# Mutating a nanobody against CbiK

The target is sirohydrochlorin cobaltochelatase CbiK from Bacillota.

Target sequence: MEKKALLVISFGTSYPETRKKTIEATEMRLKKAFPDHDFYRAFTSRMIINKLKKRDNEQVDIPRDVLKKLKEAGYTHVLCQTTHIINGHEYDITLKELKAFEKDFESLTLGRPLLTTVEDYEETVDIVMKQMPKLKKGEALVYMGHGSDHHANSTYPCLDYMFKMKGHEDVYVGTVEGFPELENIVPLLQEKKYKKIYLAPFMLVAGDHAINDMASDEEESWKTVLEDERFKVECILEGLGEYAGIQDMFLDHLKKAQAVAEM

Starting nanobody, numbered sequentially: QVQLVESGGGLVQAGGSLRLSCAASRSDFKIRKMGWYRQAPGKQRELVADIRTSSDTDYADSVKGRFTIARDNAKNTAYLQMNSLKPEDTAVYYCNARFFRPGAGSLWGQGTQVTVSS

The two are predicted to dock like this:
Amino acid sequence: MEKKALLVISFGTSYPETRKKTIEATEMRLKKAFPDHDFYRAFTSRMIINKLKKRDNEQVDIPRDVLKKLKEAGYTHVLCQTTHIINGHEYDITLKELKAFEKDFESLTLGRPLLTTVEDYEETVDIVMKQMPKLKKGEALVYMGHGSDHHANSTYPCLDYMFKMKGHEDVYVGTVEGFPELENIVPLLQEKKYKKIYLAPFMLVAGDHAINDMASDEEESWKTVLEDERFKVECILEGLGEYAGIQDMFLDHLKKAQAVAEM
Amino acid sequence: QVQLVESGGGLVQAGGSLRLSCAASRSDFKIRKMGWYRQAPGKQRELVADIRTSSDTDYADSVKGRFTIARDNAKNTAYLQMNSLKPEDTAVYYCNARFFRPGAGSLWGQGTQVTVSS
């Protein structure tokens, strides 16, 4: 009578090795915790979906299309988790698509993005700082988040503040497409007279932005700009989804998922 | 939208001085690095001097001790004081601006002729 599905919803990536280490590792972590649920995947980026279809002849559905298939297959309980970092545009689209099906299942629940509650920020900071190099005198860590024109971009200044509140005064959070940008951060680094900067993506996947906008030798990559500003730079090309602690946070969020109808 | 407006070039005798100016048409955005490149006929464009918002500078070896670059960050304006000019300094001088944002590229002025006669 009950037929249960687990739907994991990610932005997506076209980078196969990074996908395996991040998205798929997270999916497997969640799948193993719910062995009585049939596993399903959705991506929210149509650009990535189209690229995978053209390049690899791989079909990945958007959340709406997966839910339509689950309804037609007779699923009664759908447990959903996003791997989105912030409550931004992609999360809003995901929630909207799920809410269109709120009456089609006996249960339809969605777990929150990584950084939603104050506790989420506190846990994330502790987890990532265990993964990062121990900063010596004269060293700083600069995270590159994606950034957004969505009001949820305030997450990045909030995260920056949380690092400092927890005693990580030499950690800075910037974004490619939001606030703060590198232009806001460089003067702060110069004021403190750091000699060496670690650069890392604050993204589920170390993908296109991390490779090209952060770590490349292109003019105006963050690495190139910081080196031109006389800093020694070391890039850490790891996505958040590679970290077991981050995967565990998504599992905890999934276990606490709320009914979409109440959202 | 943003343009670099150069001034101060001209004809001068060897040993003389010129002061180049380069002003951005707008001052409501940040320019990371400003400077001058020069190009003599048949030669590649080469860096002369540049200056960062921090006032940190680079100079070509051929101009060290003779040229001084400065900037006014509030006005997005840079100045190149050129002293003890030599005929070899004859070139078109191009102002250049660079930004923080990936993919922004460079912004170039139209160029100003500097001619040093013997």

Every structure and outcome here comes from computational prediction, not from experiment.

## CDR contacts with the target's helices and loops

The starting nanobody is the reference. The first candidate carries S54P and R101Y. Binder Ser54 (CDR2) grazes target Gln190, while Arg101 (CDR3) forms a salt bridge with target Glu181. Once both are mutated, predicted affinity is far lower. No reliable pose emerges, but tyrosine cannot keep the charge pair, and proline may strain CDR2.

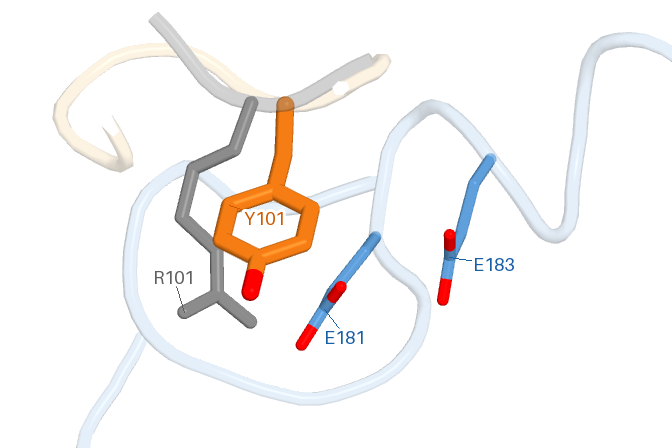
R101Y near target Glu181 and Glu183, with the old side chain gray, the new orange and target residues blue. Here and below, any dashes link polar atoms that lie close in one sampled model; some don't hold up in repeat predictions, and the text doesn't count them.

R98Y and P102E both alter CDR3, where Arg98 pairs with target Glu219 and Pro102 rests against target Asp213, Glu220 and Trp222. If they are made, the binder is expected to bind much worse. Its placement is uncertain, though Glu102 would plausibly be repelled by the two acids.

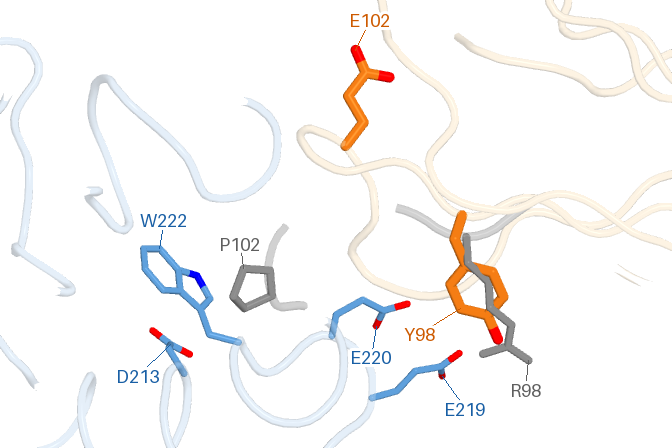
P102E and R98Y overlaid on the reference pose, near target Asp213, Glu219, Glu220 and Trp222.

Next come R32E and D56G. Arg32 (CDR1) lies along a target helix, touching Val225 and forming salt bridges with Asp228 and Glu229; Asp56 (CDR2) pairs with target Arg230. This candidate is predicted to engage far less tightly than the reference. The model cannot settle on a pose, perhaps because both charge matches are gone.

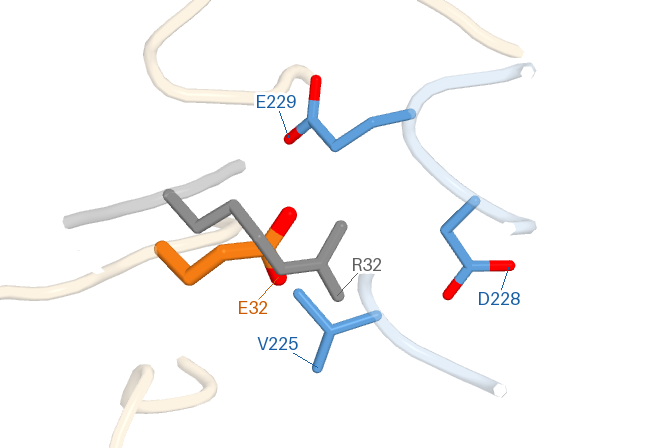
R32E beside target Val225, Asp228 and Glu229.

D58S replaces CDR2's other partner for target Arg230, and G103R replaces a CDR3 glycine that skims target Glu220. Together they render the binder about as sticky as before in the prediction, and neither is kept. Ser58 hydrogen-bonds to Arg230, Arg103 forms salt bridges with target Asp208 and Asp213, and Pro102 slips off Glu220. Gains and losses may cancel.

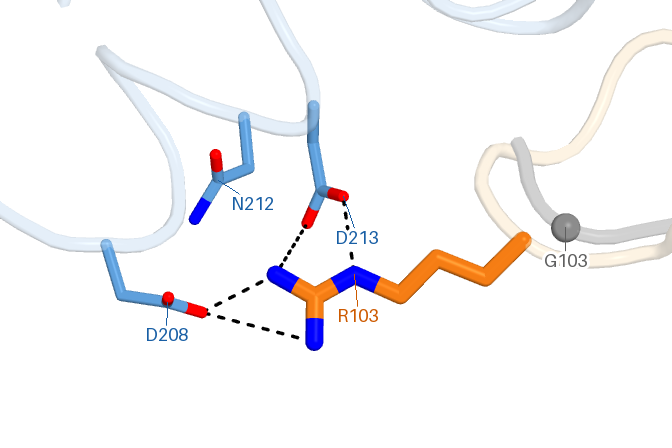
G103R with target Asp208, Asn212 and Asp213.

P102D changes the proline beside target Trp222, and S106D changes a CDR3 serine that brushes target Glu219. With these in place, computed binding falls sharply. No dependable pose results; two added carboxylates probably suit this acidic surface poorly.

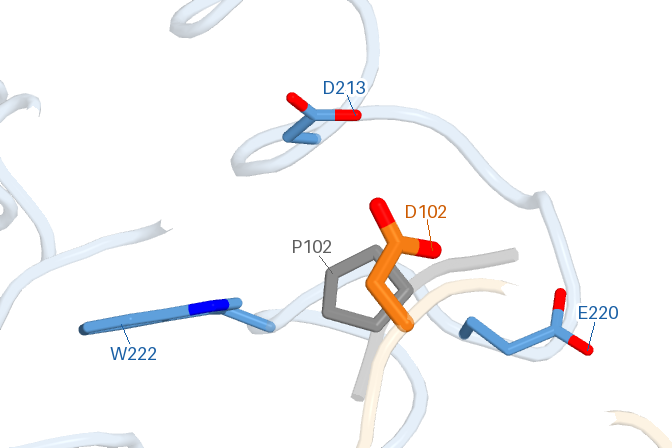
P102D near target Asp213, Glu220 and Trp222.

K30E alters a CDR1 lysine lying against target Glu183, while P102G removes the ring that meets target Trp222. Should both be made, recognition is predicted to deteriorate greatly. The geometry is unresolved, but Glu30 could repel Glu183, and glycine may loosen CDR3.

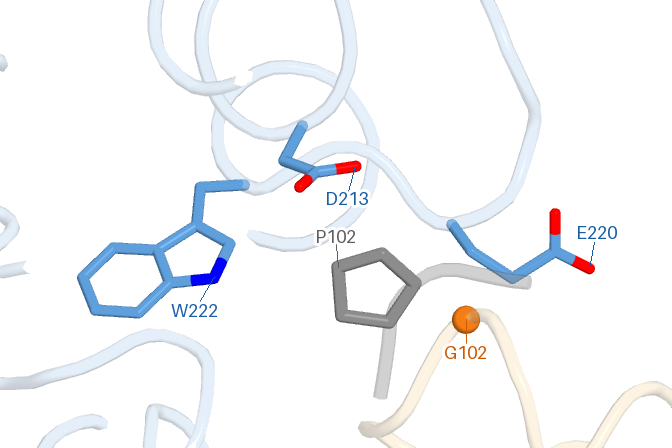
P102G near target Asp213, Glu220 and Trp222.

D58E and R98K retain the charges that pair with target Arg230 and Glu219, respectively. Once they are in the sequence, modelled affinity is lower. Without a trustworthy pose the cause is unclear, although side-chain length and shape may matter alongside charge.

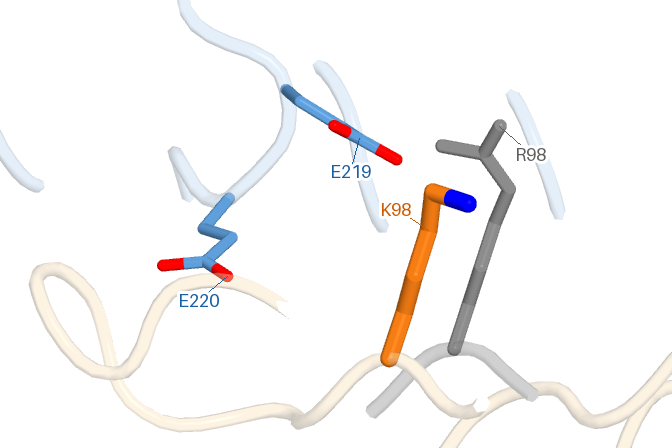
R98K near target Glu219 and Glu220.

K30I and K33R change CDR1 lysines, the first touching target Glu183 and the second forming a salt bridge with target Asp228. If both are made, the binder is expected to bind much worse. It finds no convincing placement. Isoleucine removes a positive charge and arginine adds bulk; either could be responsible.

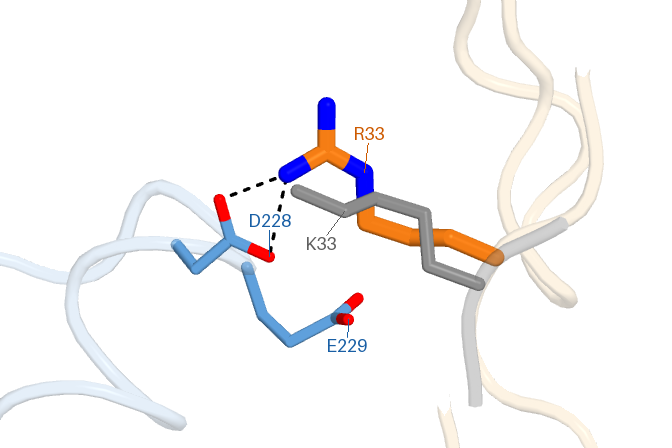
K33R beside target Asp228 and Glu229.

R32D and R101Y replace the arginines that pair with target Asp228 and Glu229, and with Glu181, respectively. The binder bearing them is predicted to engage far less tightly. Its pose is again uncertain, but neither replacement can sustain those salt bridges, and Asp32 would face like charges.

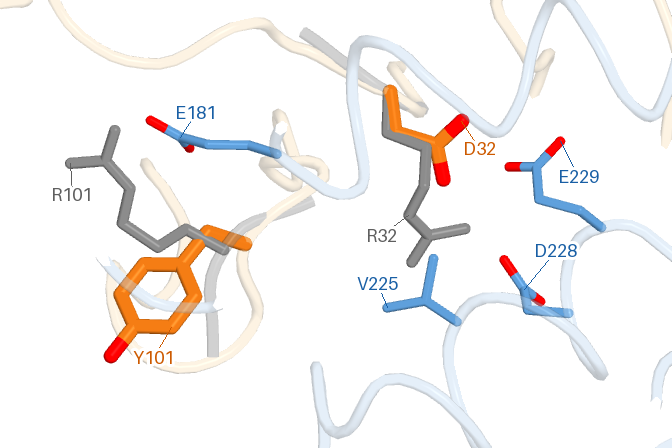
R101Y and R32D overlaid on the reference pose, near target Glu181, Val225, Asp228 and Glu229.

## CDR3 and the surface around target Trp222 and Val186

R98E reverses the charge facing target Glu219, and P102L swaps the proline against target Asp213, Glu220 and Trp222. The pair leaves predicted stickiness roughly unchanged, so the reference stands. Leu102 keeps all three contacts, suggesting that a nonpolar side chain fits here. Glu98 sits near the like-charged Glu219, a cost possibly offset by new backbone hydrogen bonds from binder Lys30 to target Glu183 and binder Gly103 to target Glu220.

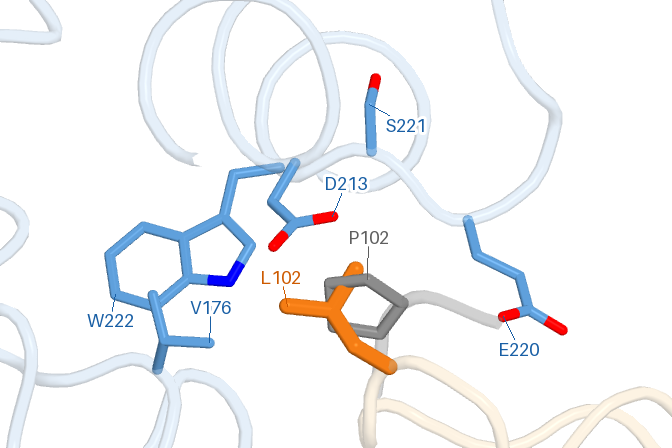
P102L among target Val176, Asp213, Glu220, Ser221 and Trp222.

D28T changes a CDR1 residue with no lasting target contact, while F100Y adds a hydroxyl to the CDR3 ring resting on target Glu183 and Val186. With both in place, computed binding rises, and this candidate becomes the reference. Tyr100 touches the same residues and Thr28 remains uninvolved, so contacts do not explain the gain. Shedding a negative charge near an acidic target may help.

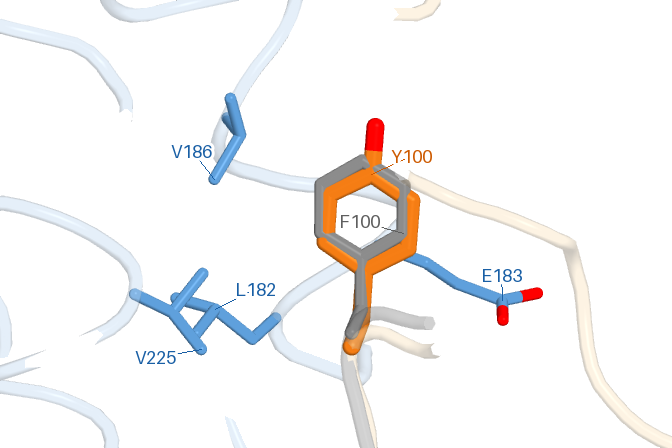
F100Y with target Leu182, Glu183, Val186 and Val225.

## Around the target's Val225–Glu229 helix and Glu220 loop

F29P replaces a CDR1 residue without steady target contact, and R32Q neutralizes the arginine spanning target Val225, Asp228 and Glu229. Should they be made, predicted recognition deteriorates severely. Gln32 still touches Val225 but offers the acids only hydrogen bonds, while binder Tyr100 gains contacts with target Leu182 and Val225. Losing the salt bridges probably hurts, and Pro29, still clear of the target, may distort CDR1.

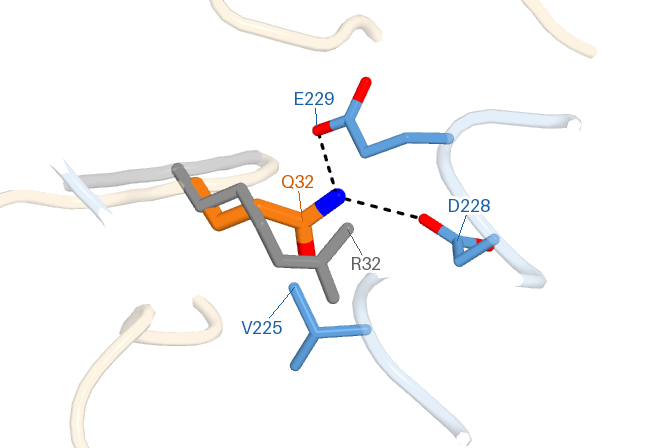
R32Q beside target Val225, Asp228 and Glu229.

G103R now accompanies S106G. In this reference, the Gly103 backbone hydrogen-bonds to target Glu220, and Ser106 has no persistent contact. Once both mutations are in, predicted affinity is higher, making this the new reference. Arg103 pairs with target Asp208 and Asp213, and Gly106 grazes Glu220, while binder Pro102 and Gly105 lose their Glu220 contacts. The salt bridges likely help, but G103R brought no net gain alongside D58S, so the accompanying mutations seem to matter.

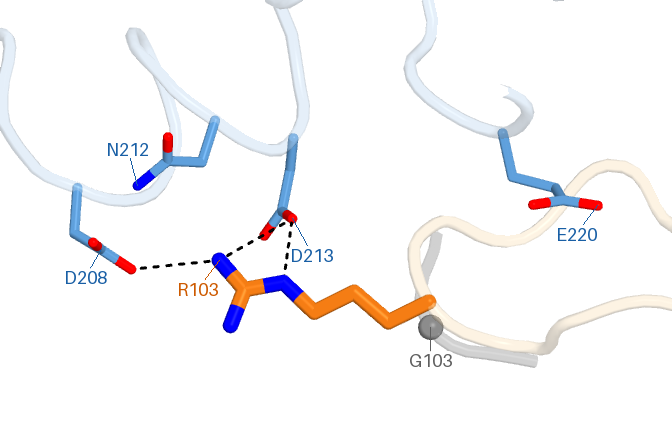
G103R with target Asp208, Asn212, Asp213 and Glu220.

R32M removes the charge facing target Asp228 and Glu229, and S54Y enlarges a serine that brushes target Gln190 and Glu229. If both are made, the binder is expected to bind far worse. Met32 retains only Val225, and binder Arg52 loses its contact with Glu229. Tyr54 reaches target Val186 and Pro187, Tyr100 meets Val225, and Arg101 hydrogen-bonds to the target's Val176 backbone, yet these additions apparently cannot replace the charge pairs.

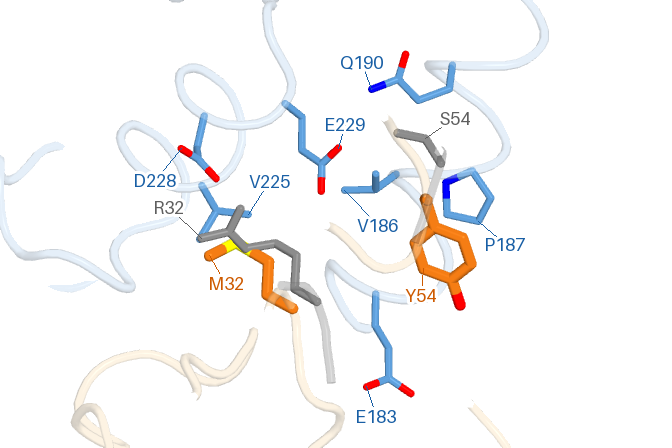
R32M and S54Y with target Glu183, Val186, Pro187, Gln190, Val225, Asp228 and Glu229.

G105L and G106N add side chains to two CDR3 glycines that lightly touch target Glu220. This candidate is predicted to engage much less tightly than the reference. Leu105 makes no stable contact, and Asn106 only skims target Glu219. Binder Tyr100 gains target Val225, but Arg32 loses its close fit against Asp228 and Glu229 and its Glu229 salt bridge. Reshaping CDR3 may shift the whole nanobody.

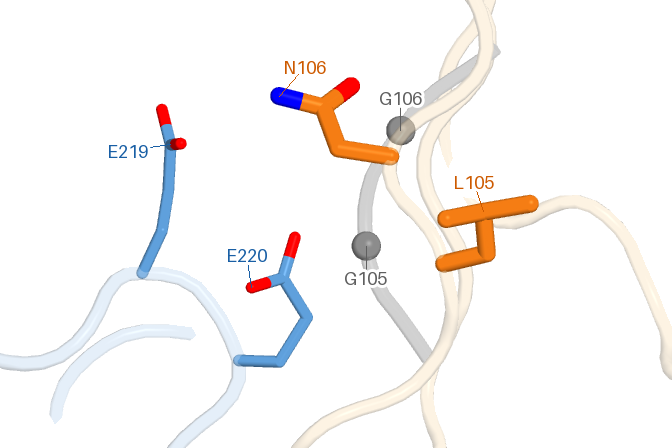
G106N and G105L near target Glu219 and Glu220.

## The interface as a whole

The best design carries D28T, F100Y, G103R and S106G. It is predicted to bind far better than the start, with moderate confidence in its interface.

Final sequence: QVQLVESGGGLVQAGGSLRLSCAASRSTFKIRKMGWYRQAPGKQRELVADIRTSSDTDYADSVKGRFTIARDNAKNTAYLQMNSLKPEDTAVYYCNARFYRPRAGGLWGQGTQVTVSS

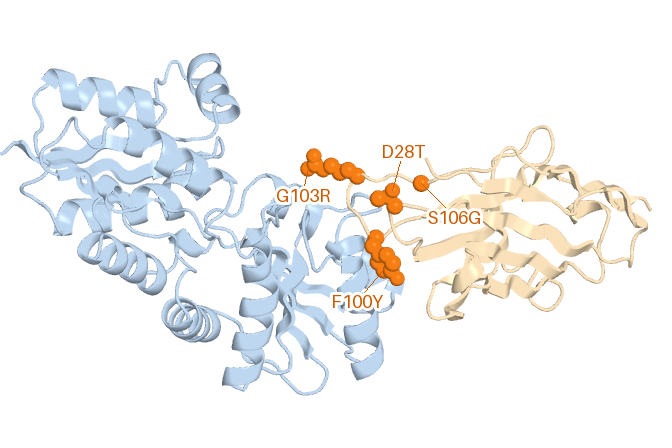
The final complex, with the target pale blue, the binder pale orange and mutated side chains as orange spheres.

The predictions favor positive side chains facing this largely acidic surface. Binder Arg32, Lys33 and Arg52 converge on target Asp228, with Arg32 also pairing with Glu229. Lys30 meets target Glu183, Arg101 pairs with Glu181, and Arg103 with Asp208 and Asp213. Arg98 engages target Glu219 and Glu220 but appears less essential. Target Arg230 is the exception, matched by binder Asp56 and Asp58.

The favored designs also place an aromatic ring at binder position 100 against target Val186, a nonpolar residue at 102 against target Trp222, and small residues at 105 and 106. Because mutations came in pairs, individual effects remain inferences. Even so, the predictions argue against replacing Arg32, putting an acid or glycine at 102, or trading salt bridges for extra nonpolar contact.